Designing a minibinder against a bacterial methyltransferase-family DNA-binding domain

How do you grip a surface that is partly greasy, partly charged and partly bare backbone? That was the problem posed by this target, a bacterial protein containing a methylated-DNA-[protein]-cysteine S-methyltransferase DNA-binding domain. Its site mixes hydrophobic helix and strand residues with lysine, arginine, glutamine and an alanine-rich loop. All structures and outcomes below were computed from a structural model, so they are plausible but experimentally unverified.

Target sequence: MTAKEKIEQAAPAFVANLEGAKAEKWKADTMLIPSPAMIREAIAGIPKGETKTVVQLREELAEANGADVTCPRATTIGWYLVAEAAAEDATDDTPWWRLTRDGKPEPKLPGGRDGQRGKLAAEGVRI

Starting 69-residue binder: SPYEGVDLNDPDQKRRFIADLRELRRIARENGGLSPEERSAFNALLMVAALNPGDFEANRIAREITEAQ

The predicted pose of the binder on its target:
């Protein structure tokens, strides 16, 4: 399956209840499990010349979906999958390079650190 | 969660996982939804499907259950 097909076939986003040790670990009662399509839409909202961190994106998604926190692993899976799908399809302009883990280049994106840095530099952003 | 650490690349674990999804799909279709206990079980399975977007069958059945509710 292509990355685009994986996005299209993925299970829908949902809010999970956290209990016991997980609720204590996250200091939260609910967790959003985002779909890759939800991550794609959130990334599409990052304007040219701006960036967001994955932490910021997760906080915004949790708030928008009535959850206390957003699953970091599902967010990262969605991010990498969205980036791969855009790399496979020249008509896909989803700006996956505008998301960073911590304001630094991400080695696991298409084109690696240099690829992301180059795309951001073309938009006037230095990282 | 009874599905924590499930490896969908292991044929025996995948077979049991898919069997549980199919049972919940049958229940959801027959009853027009899931009970609170069945929904809790479904959410655990749905988490595994969400972390394995390359597993087409698991994700397809999970979507079908969501649609039946």
């Amino acid at each position: 399956m292509t990355a685009k097909e994986k996005i299209e076939q993925a299970a829908p986003a949902f809010v999970a209840n956290l209990e016991g040790a997980k609720a204590e670990k996250w200091k939260a009662d609910t967790m959003l499990i985002p779909s890759p399509a939800m991550i794609r839409e959130a990334i599409a909202g990052i304007p040219k010349g701006e960036t967001k961190t994955v932490v910021q994106l997760r906080e915004e998604l949790a708030e928008a979906n009535g959850a206390d926190v957003t699953c970091p692993r599902a967010t990262t899976i969605g991010w990498y999958l969205v980036a791969e799908a855009a790399a496979e399809d020249a008509t896909d302009d989803t700006p996956w390079w505008r998301l960073t883990r911590d304001g630094k280049p991400e080695p696991k994106l298409p084109g690696g650190r240099d690829g992301q840095r180059g795309k951001l530099a073309a938009e006037g952003v230095r990282i | 969660s009874p599905y924590e650490g499930v490896d969908l690349n292991d044929p025996d674990q995948k077979r049991r996982f898919i069997a549980d999804l199919r049972e919940l799909r049958r229940i959801a279709r027959e009853n027009g939804g899931l009970s609170p206990e069945e929904r809790s079980a479904f959410n655990a399975l749905l988490m595994v499907a969400a972390l394995n977007p390359g597993d087409f069958e698991a994700n397809r059945i999970a979507r079908e259950i969501t649609e039946a509710q």

The binder's second helix and the following loop lay against target F14, I33, R73, A74, I77 and L81, while its third helix met target M1 and the stretch from Q9 to P12. Each round made swaps in the working design, meaning the best binder so far, and was judged against it.

Round 1. G54R replaced a binder loop glycine that only grazed target M1 and K6. Predicted affinity fell sharply, and the swap was dropped. The model could no longer place the binder reliably. Arginine may have crowded the loop or been repelled by K6, or the loop may have needed glycine's backbone freedom.

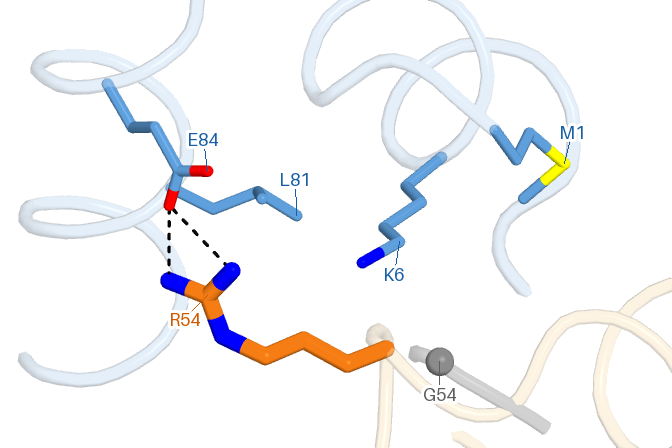
G54R near target M1, K6, L81 and E84, with the old side chain gray, the new one orange and target residues blue. The close-ups each come from a single predicted structure, whose polar contacts are dashed; the discussion ignores those that don't recur across predictions.

Round 2. A49L+G54K changed the same glycine and a second-helix alanine that brushed target A11. With both swaps, the modelled complex was far less stable, and neither was kept. No dependable binding position emerged. Lysine plausibly repeated arginine's problem, though leucine may have contributed.

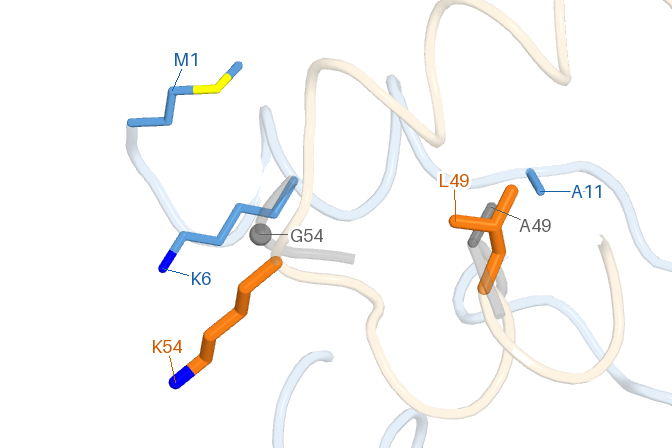
A49L+G54K with target M1, K6 and A11.

Round 3. P53Y+G54Y replaced the loop proline that rested on target I77 and L81, along with the glycine beside target M1 and K6. What this did to predicted binding was reduce it severely, so it was discarded. The binder again had no settled placement. Tyrosine is uncharged, so bulk or altered loop shape would explain all the glycine variants more simply than charge, although the proline was lost here too.

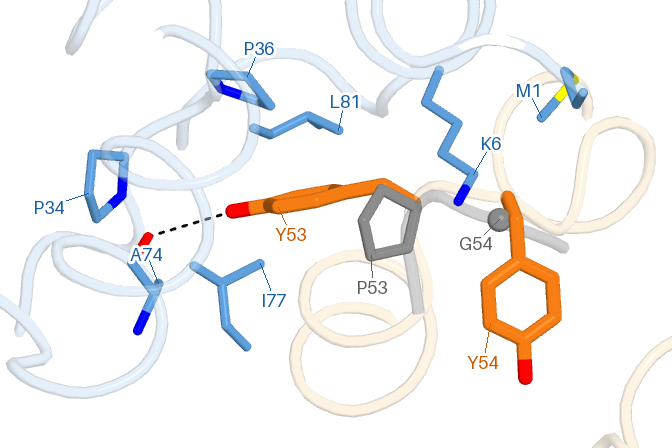
P53Y+G54Y with target M1, K6, P36, I77 and L81.

Round 4. A28Y+T66F changed a first-helix alanine with no lasting target contact and a third-helix threonine that lay on target P12. The binder's predicted hold stayed about the same, and the working design stood. Y28 made no steady contact either, F66 still covered P12, and binder N43 lost touch with target F14. The larger rings apparently brought no net benefit.

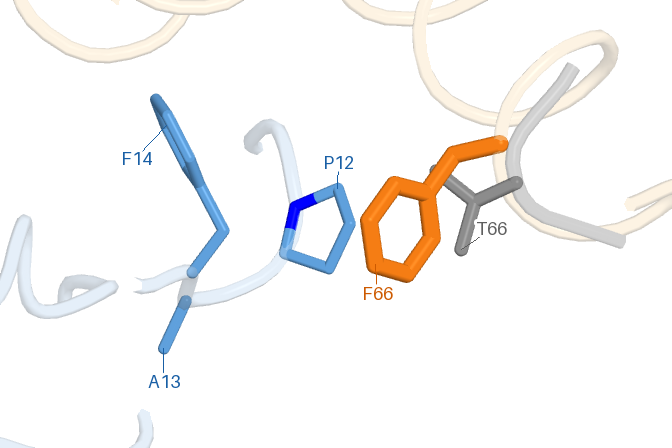
T66F with target P12, A13 and F14.

Round 5. L51D+R63S replaced the second-helix leucine nestled against target R73, A74 and I77, and the third-helix arginine lying along target Q9 and A10. The pair fell far behind the working design in the predictions and was rejected. The model found no convincing complex. Aspartate might seem a good partner for R73, but it probably lost leucine's hydrophobic fit, while serine lacked arginine's reach.

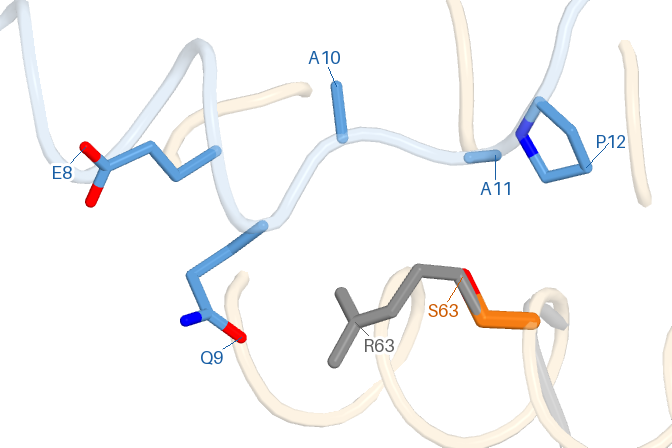
R63S overlaid on the earlier design's pose, with target Q9, A10, A11 and P12.

Round 6. N43S+F56E changed a second-helix asparagine touching target F14 and a third-helix phenylalanine touching target M1 and Q9. Predicted affinity increased, and this became the working design. S43 only skimmed target F14 and A16, while E56 still lay against M1 and Q9. Glutamate may have suited a partly exposed spot near the target's amino terminus, but the gain could not be assigned to either swap.

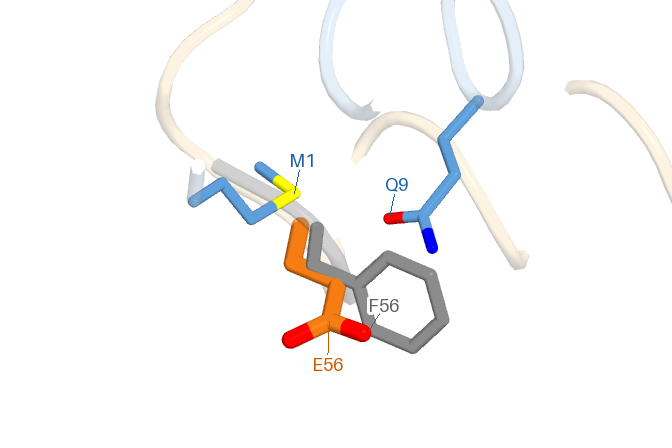
F56E with target M1 and Q9.

Round 7. E4Q+E56Q neutralized two binder glutamates, one in a loop grazing target K22 and the other against target M1 and Q9. The complex was predicted to be less stable, so both glutamates stayed. Q4 had no steady contact, while Q56 kept its neighbors and even added a hydrogen bond to Q9. Negative charge at one or both positions may have been worth more than that bond.

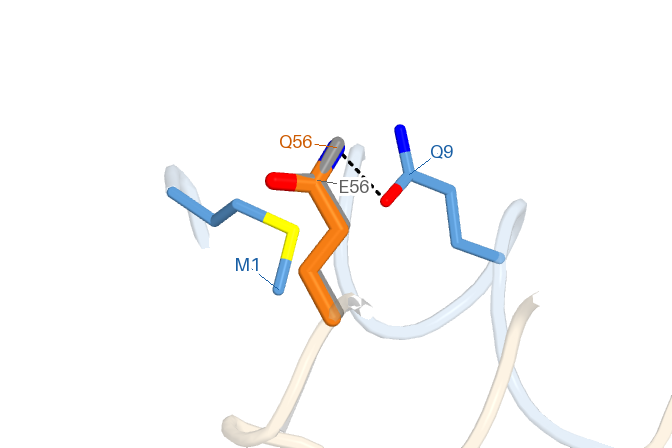
E56Q with target M1 and Q9.

Round 8. L46K+A62F replaced a second-helix leucine on target F14 and a third-helix alanine just reaching target A11. The variant greatly reduced modelled binding and was set aside. K46 still met F14, but F62 found no stable partner. Binder N59 shifted its hydrogen bond from the backbone of target A11 to that of Q9, and binder R63 lost its packing and backbone hydrogen bond with Q9. The third helix had probably been nudged out of place.

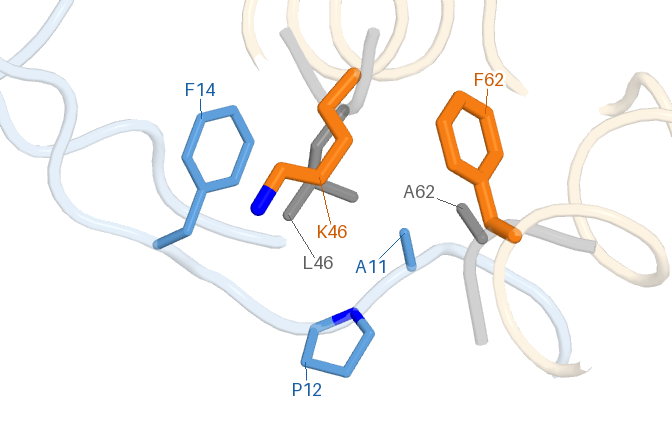
L46K+A62F with target A11, P12 and F14.

Round 9. L45M+L46Q changed neighboring second-helix leucines, of which only L46 had a steady contact, with target F14. With these in place, the predicted hold tightened, and both were carried forward. M45 remained off the interface, Q46 lay on F14, and binder R63 gained contact with target P12. Glutamine can cover an aromatic ring while keeping its amide in water, but the contacts did not reveal which swap helped.

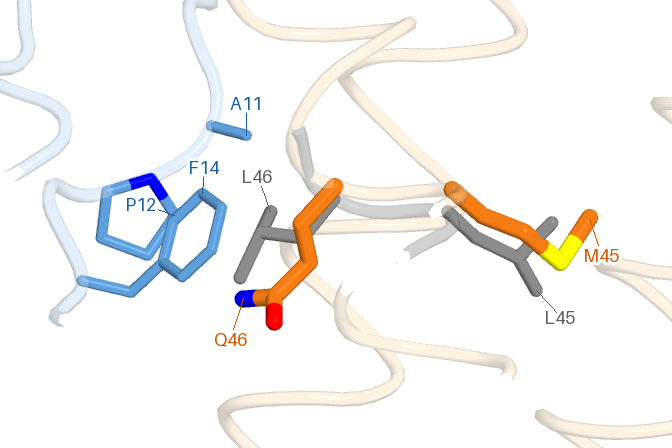
L45M+L46Q with target A11, P12 and F14.

Round 10. A49V enlarged a second-helix alanine that by then had no steady target contact. It outperformed the working design in the model and took its place. V49 lightly touched target A11, and binder R63 traded contact with target P12 for A10. Valine may have filled a small gap or subtly adjusted how the helices sat.

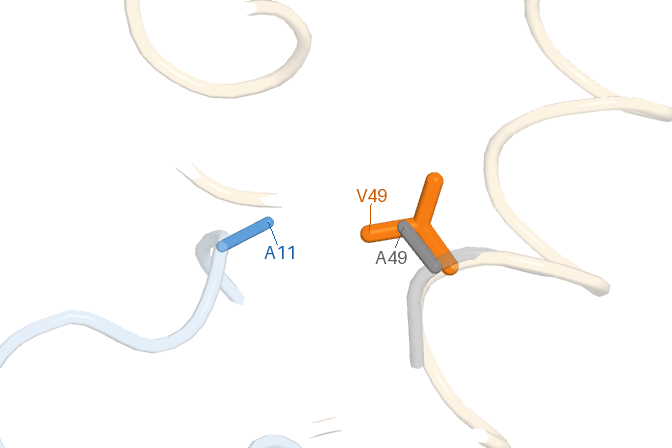
A49V with target A11.

Round 11. D55N+N59Y changed a loop aspartate with no steady contact and the third-helix asparagine that touched target A10 and hydrogen-bonded to the backbone of A11. Predicted affinity dropped steeply, and the pair was not kept. N55 stayed clear of the target. Y59 lay on A10 and A11 without the hydrogen bond, and binder R63 lost contact with both. The ring likely displaced a precise polar fit.

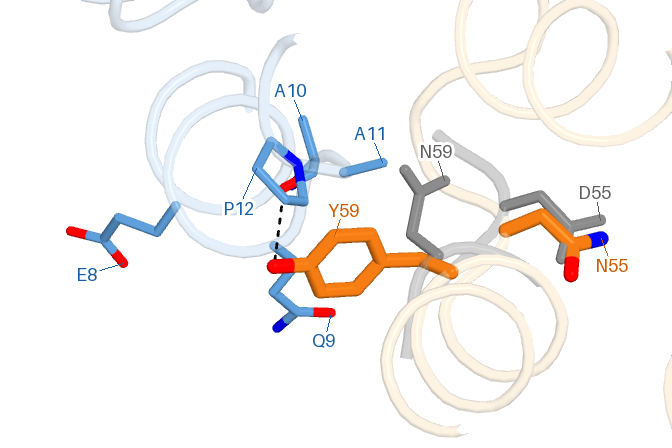
D55N+N59Y with target Q9, A10, A11 and P12.

Round 12. P53R+D55F changed that same aspartate and the loop proline, which sat on target I77 and L81 and now made a backbone hydrogen bond to target Q9. The computed complex became much less stable, so the working design remained. No trustworthy placement was found. Arginine was probably a poor match for the hydrophobic patch, though F55 could also have upset the loop.

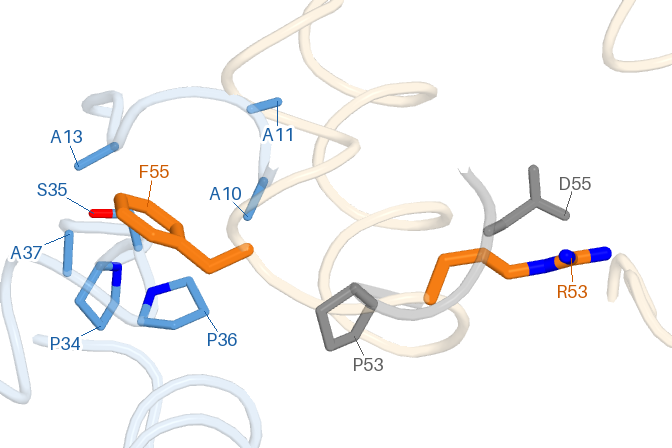
P53R+D55F overlaid on the earlier design's pose, with target A10, A11, P34 and P36.

Round 13. M47I+E56N replaced the second-helix methionine on target I33 and the glutamate on target M1. The effect on predicted binding was a large loss, and both were discarded. Each new residue kept its partner, though binder R63 left target A10, so the contacts explained little. Isoleucine's branching may have fitted badly, and removing the charge at 56 echoed round 7.

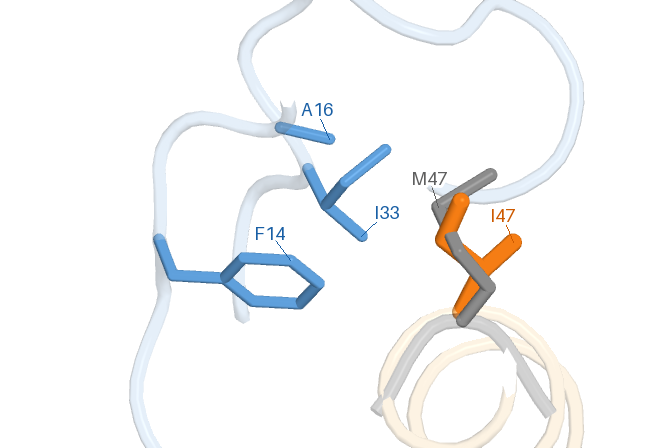
M47I with target F14, A16 and I33.

Round 14. Q46W+P53D changed the glutamine on target F14 and the proline on target I77 and L81. The binder's modelled hold loosened drastically, and the variant was dropped. Its position on the target became uncertain. Burying aspartate against hydrocarbon is costly, and tryptophan may have been too bulky.

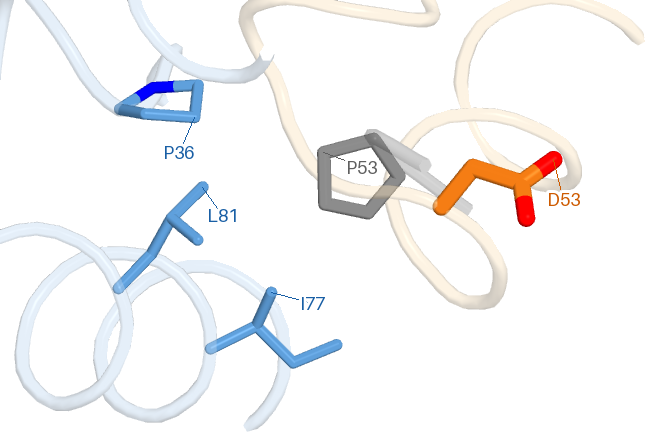
P53D overlaid on the earlier design's pose, with target P36, I77 and L81.

Round 15. R63K replaced the arginine that lay along target Q9, A10 and A11 and hydrogen-bonded to both the side chain and backbone of Q9. It roughly matched the working design in the predictions, and arginine was retained. K63 kept the backbone bond, lost the side-chain bond and rested on target A11 and P12. A long, positive side chain reaching that backbone seemed to be enough.

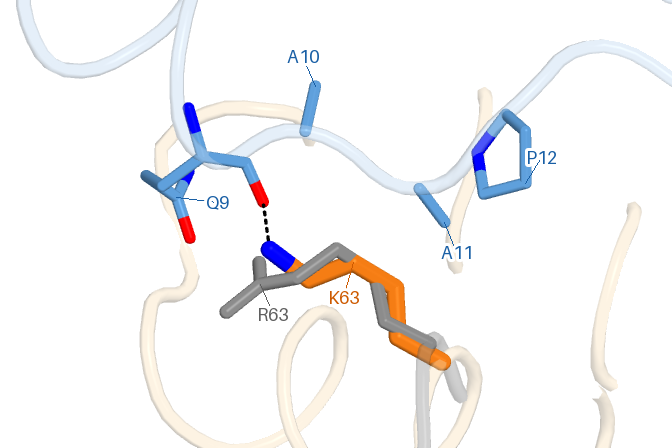
R63K with target Q9, A10, A11 and P12.

Round 16. L51R+D55N changed the leucine against target R73, A74 and I77, plus the non-contacting loop aspartate. Expected affinity decreased greatly, and neither swap was adopted. R51 lost A74 and I77 and put its positive charge close to R73, while N55 still had no steady contact. Repulsion probably hurt, but together with round 5, this suggested that the position wanted a hydrophobe more than either charge.

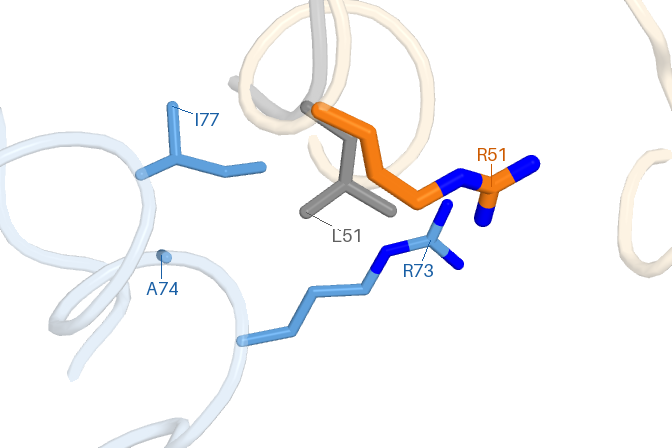
L51R with target R73, A74 and I77.

Round 17. Q46E+P53A again changed the glutamine on target F14 and the proline on target I77 and L81. The complex was predicted to be far less stable, and the pair was rejected. The model could not settle on a binding position. Even small, nonpolar alanine may have lacked proline's shape and rigidity, although a negative charge against F14 was another possible cause.

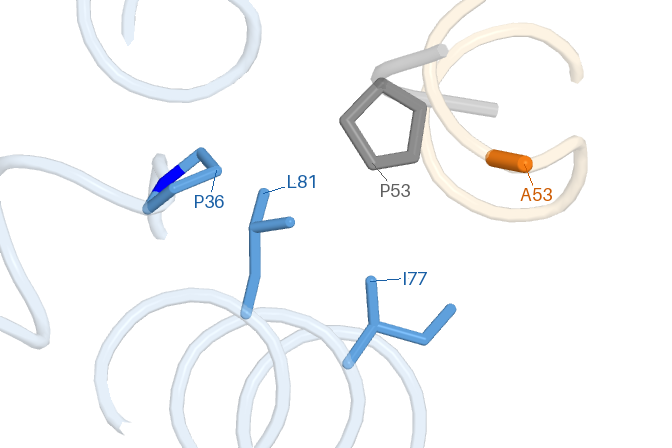
P53A overlaid on the earlier design's pose, with target P36, I77 and L81.

Round 18. A50V enlarged a second-helix alanine that lightly touched target I33. This reduced predicted binding substantially, so alanine stayed. V50 pressed more fully against I33, yet that extra contact probably reflected crowding. The same swap had helped one position earlier, where there was presumably more room.

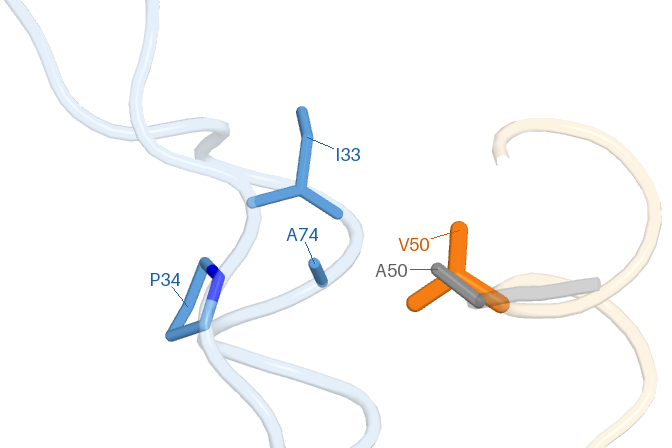
A50V with target I33, P34 and A74.

The best design overall came from round 10 and carried N43S+L45M+L46Q+A49V+F56E. It was predicted to bind far better than the starting binder, with a confidently modelled interface.

Final sequence: SPYEGVDLNDPDQKRRFIADLRELRRIARENGGLSPEERSAFSAMQMVVALNPGDEEANRIAREITEAQ

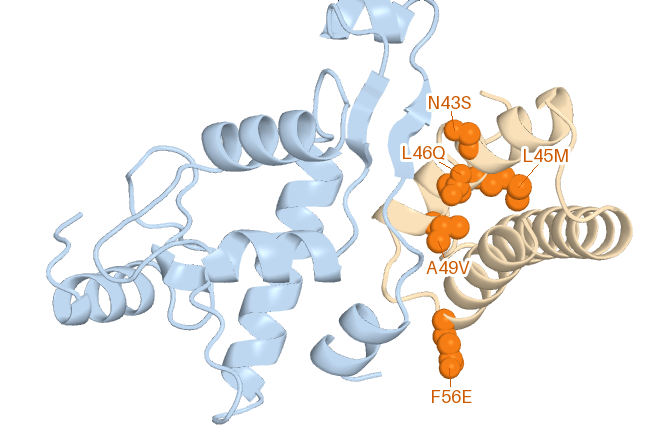
The whole final complex, with the target pale blue, the binder pale orange and side chains that differ from the start as orange spheres.

For this target, the predictions favor a close-fitting hydrophobic center: binder M47 on target I33, L51 against target R73, A74 and I77, and P53 on target I77 and L81. They favor keeping binder A50 and G54 small, with valine at 49. Around that center, they favor polar binder residues: Q46 over target F14, E56 beside target M1, N59 bonding to the backbone of target A11, and arginine or lysine at 63 reaching the backbone of target Q9. Binder position 66, over target P12, appeared more tolerant.

The predictions argue against charge at binder 51, replacing P53, added bulk at 50 or 54, large rings at 59 or 62, and neutralizing E56. Only the warnings at 50 and 54 rest on single swaps, so the others are less certain.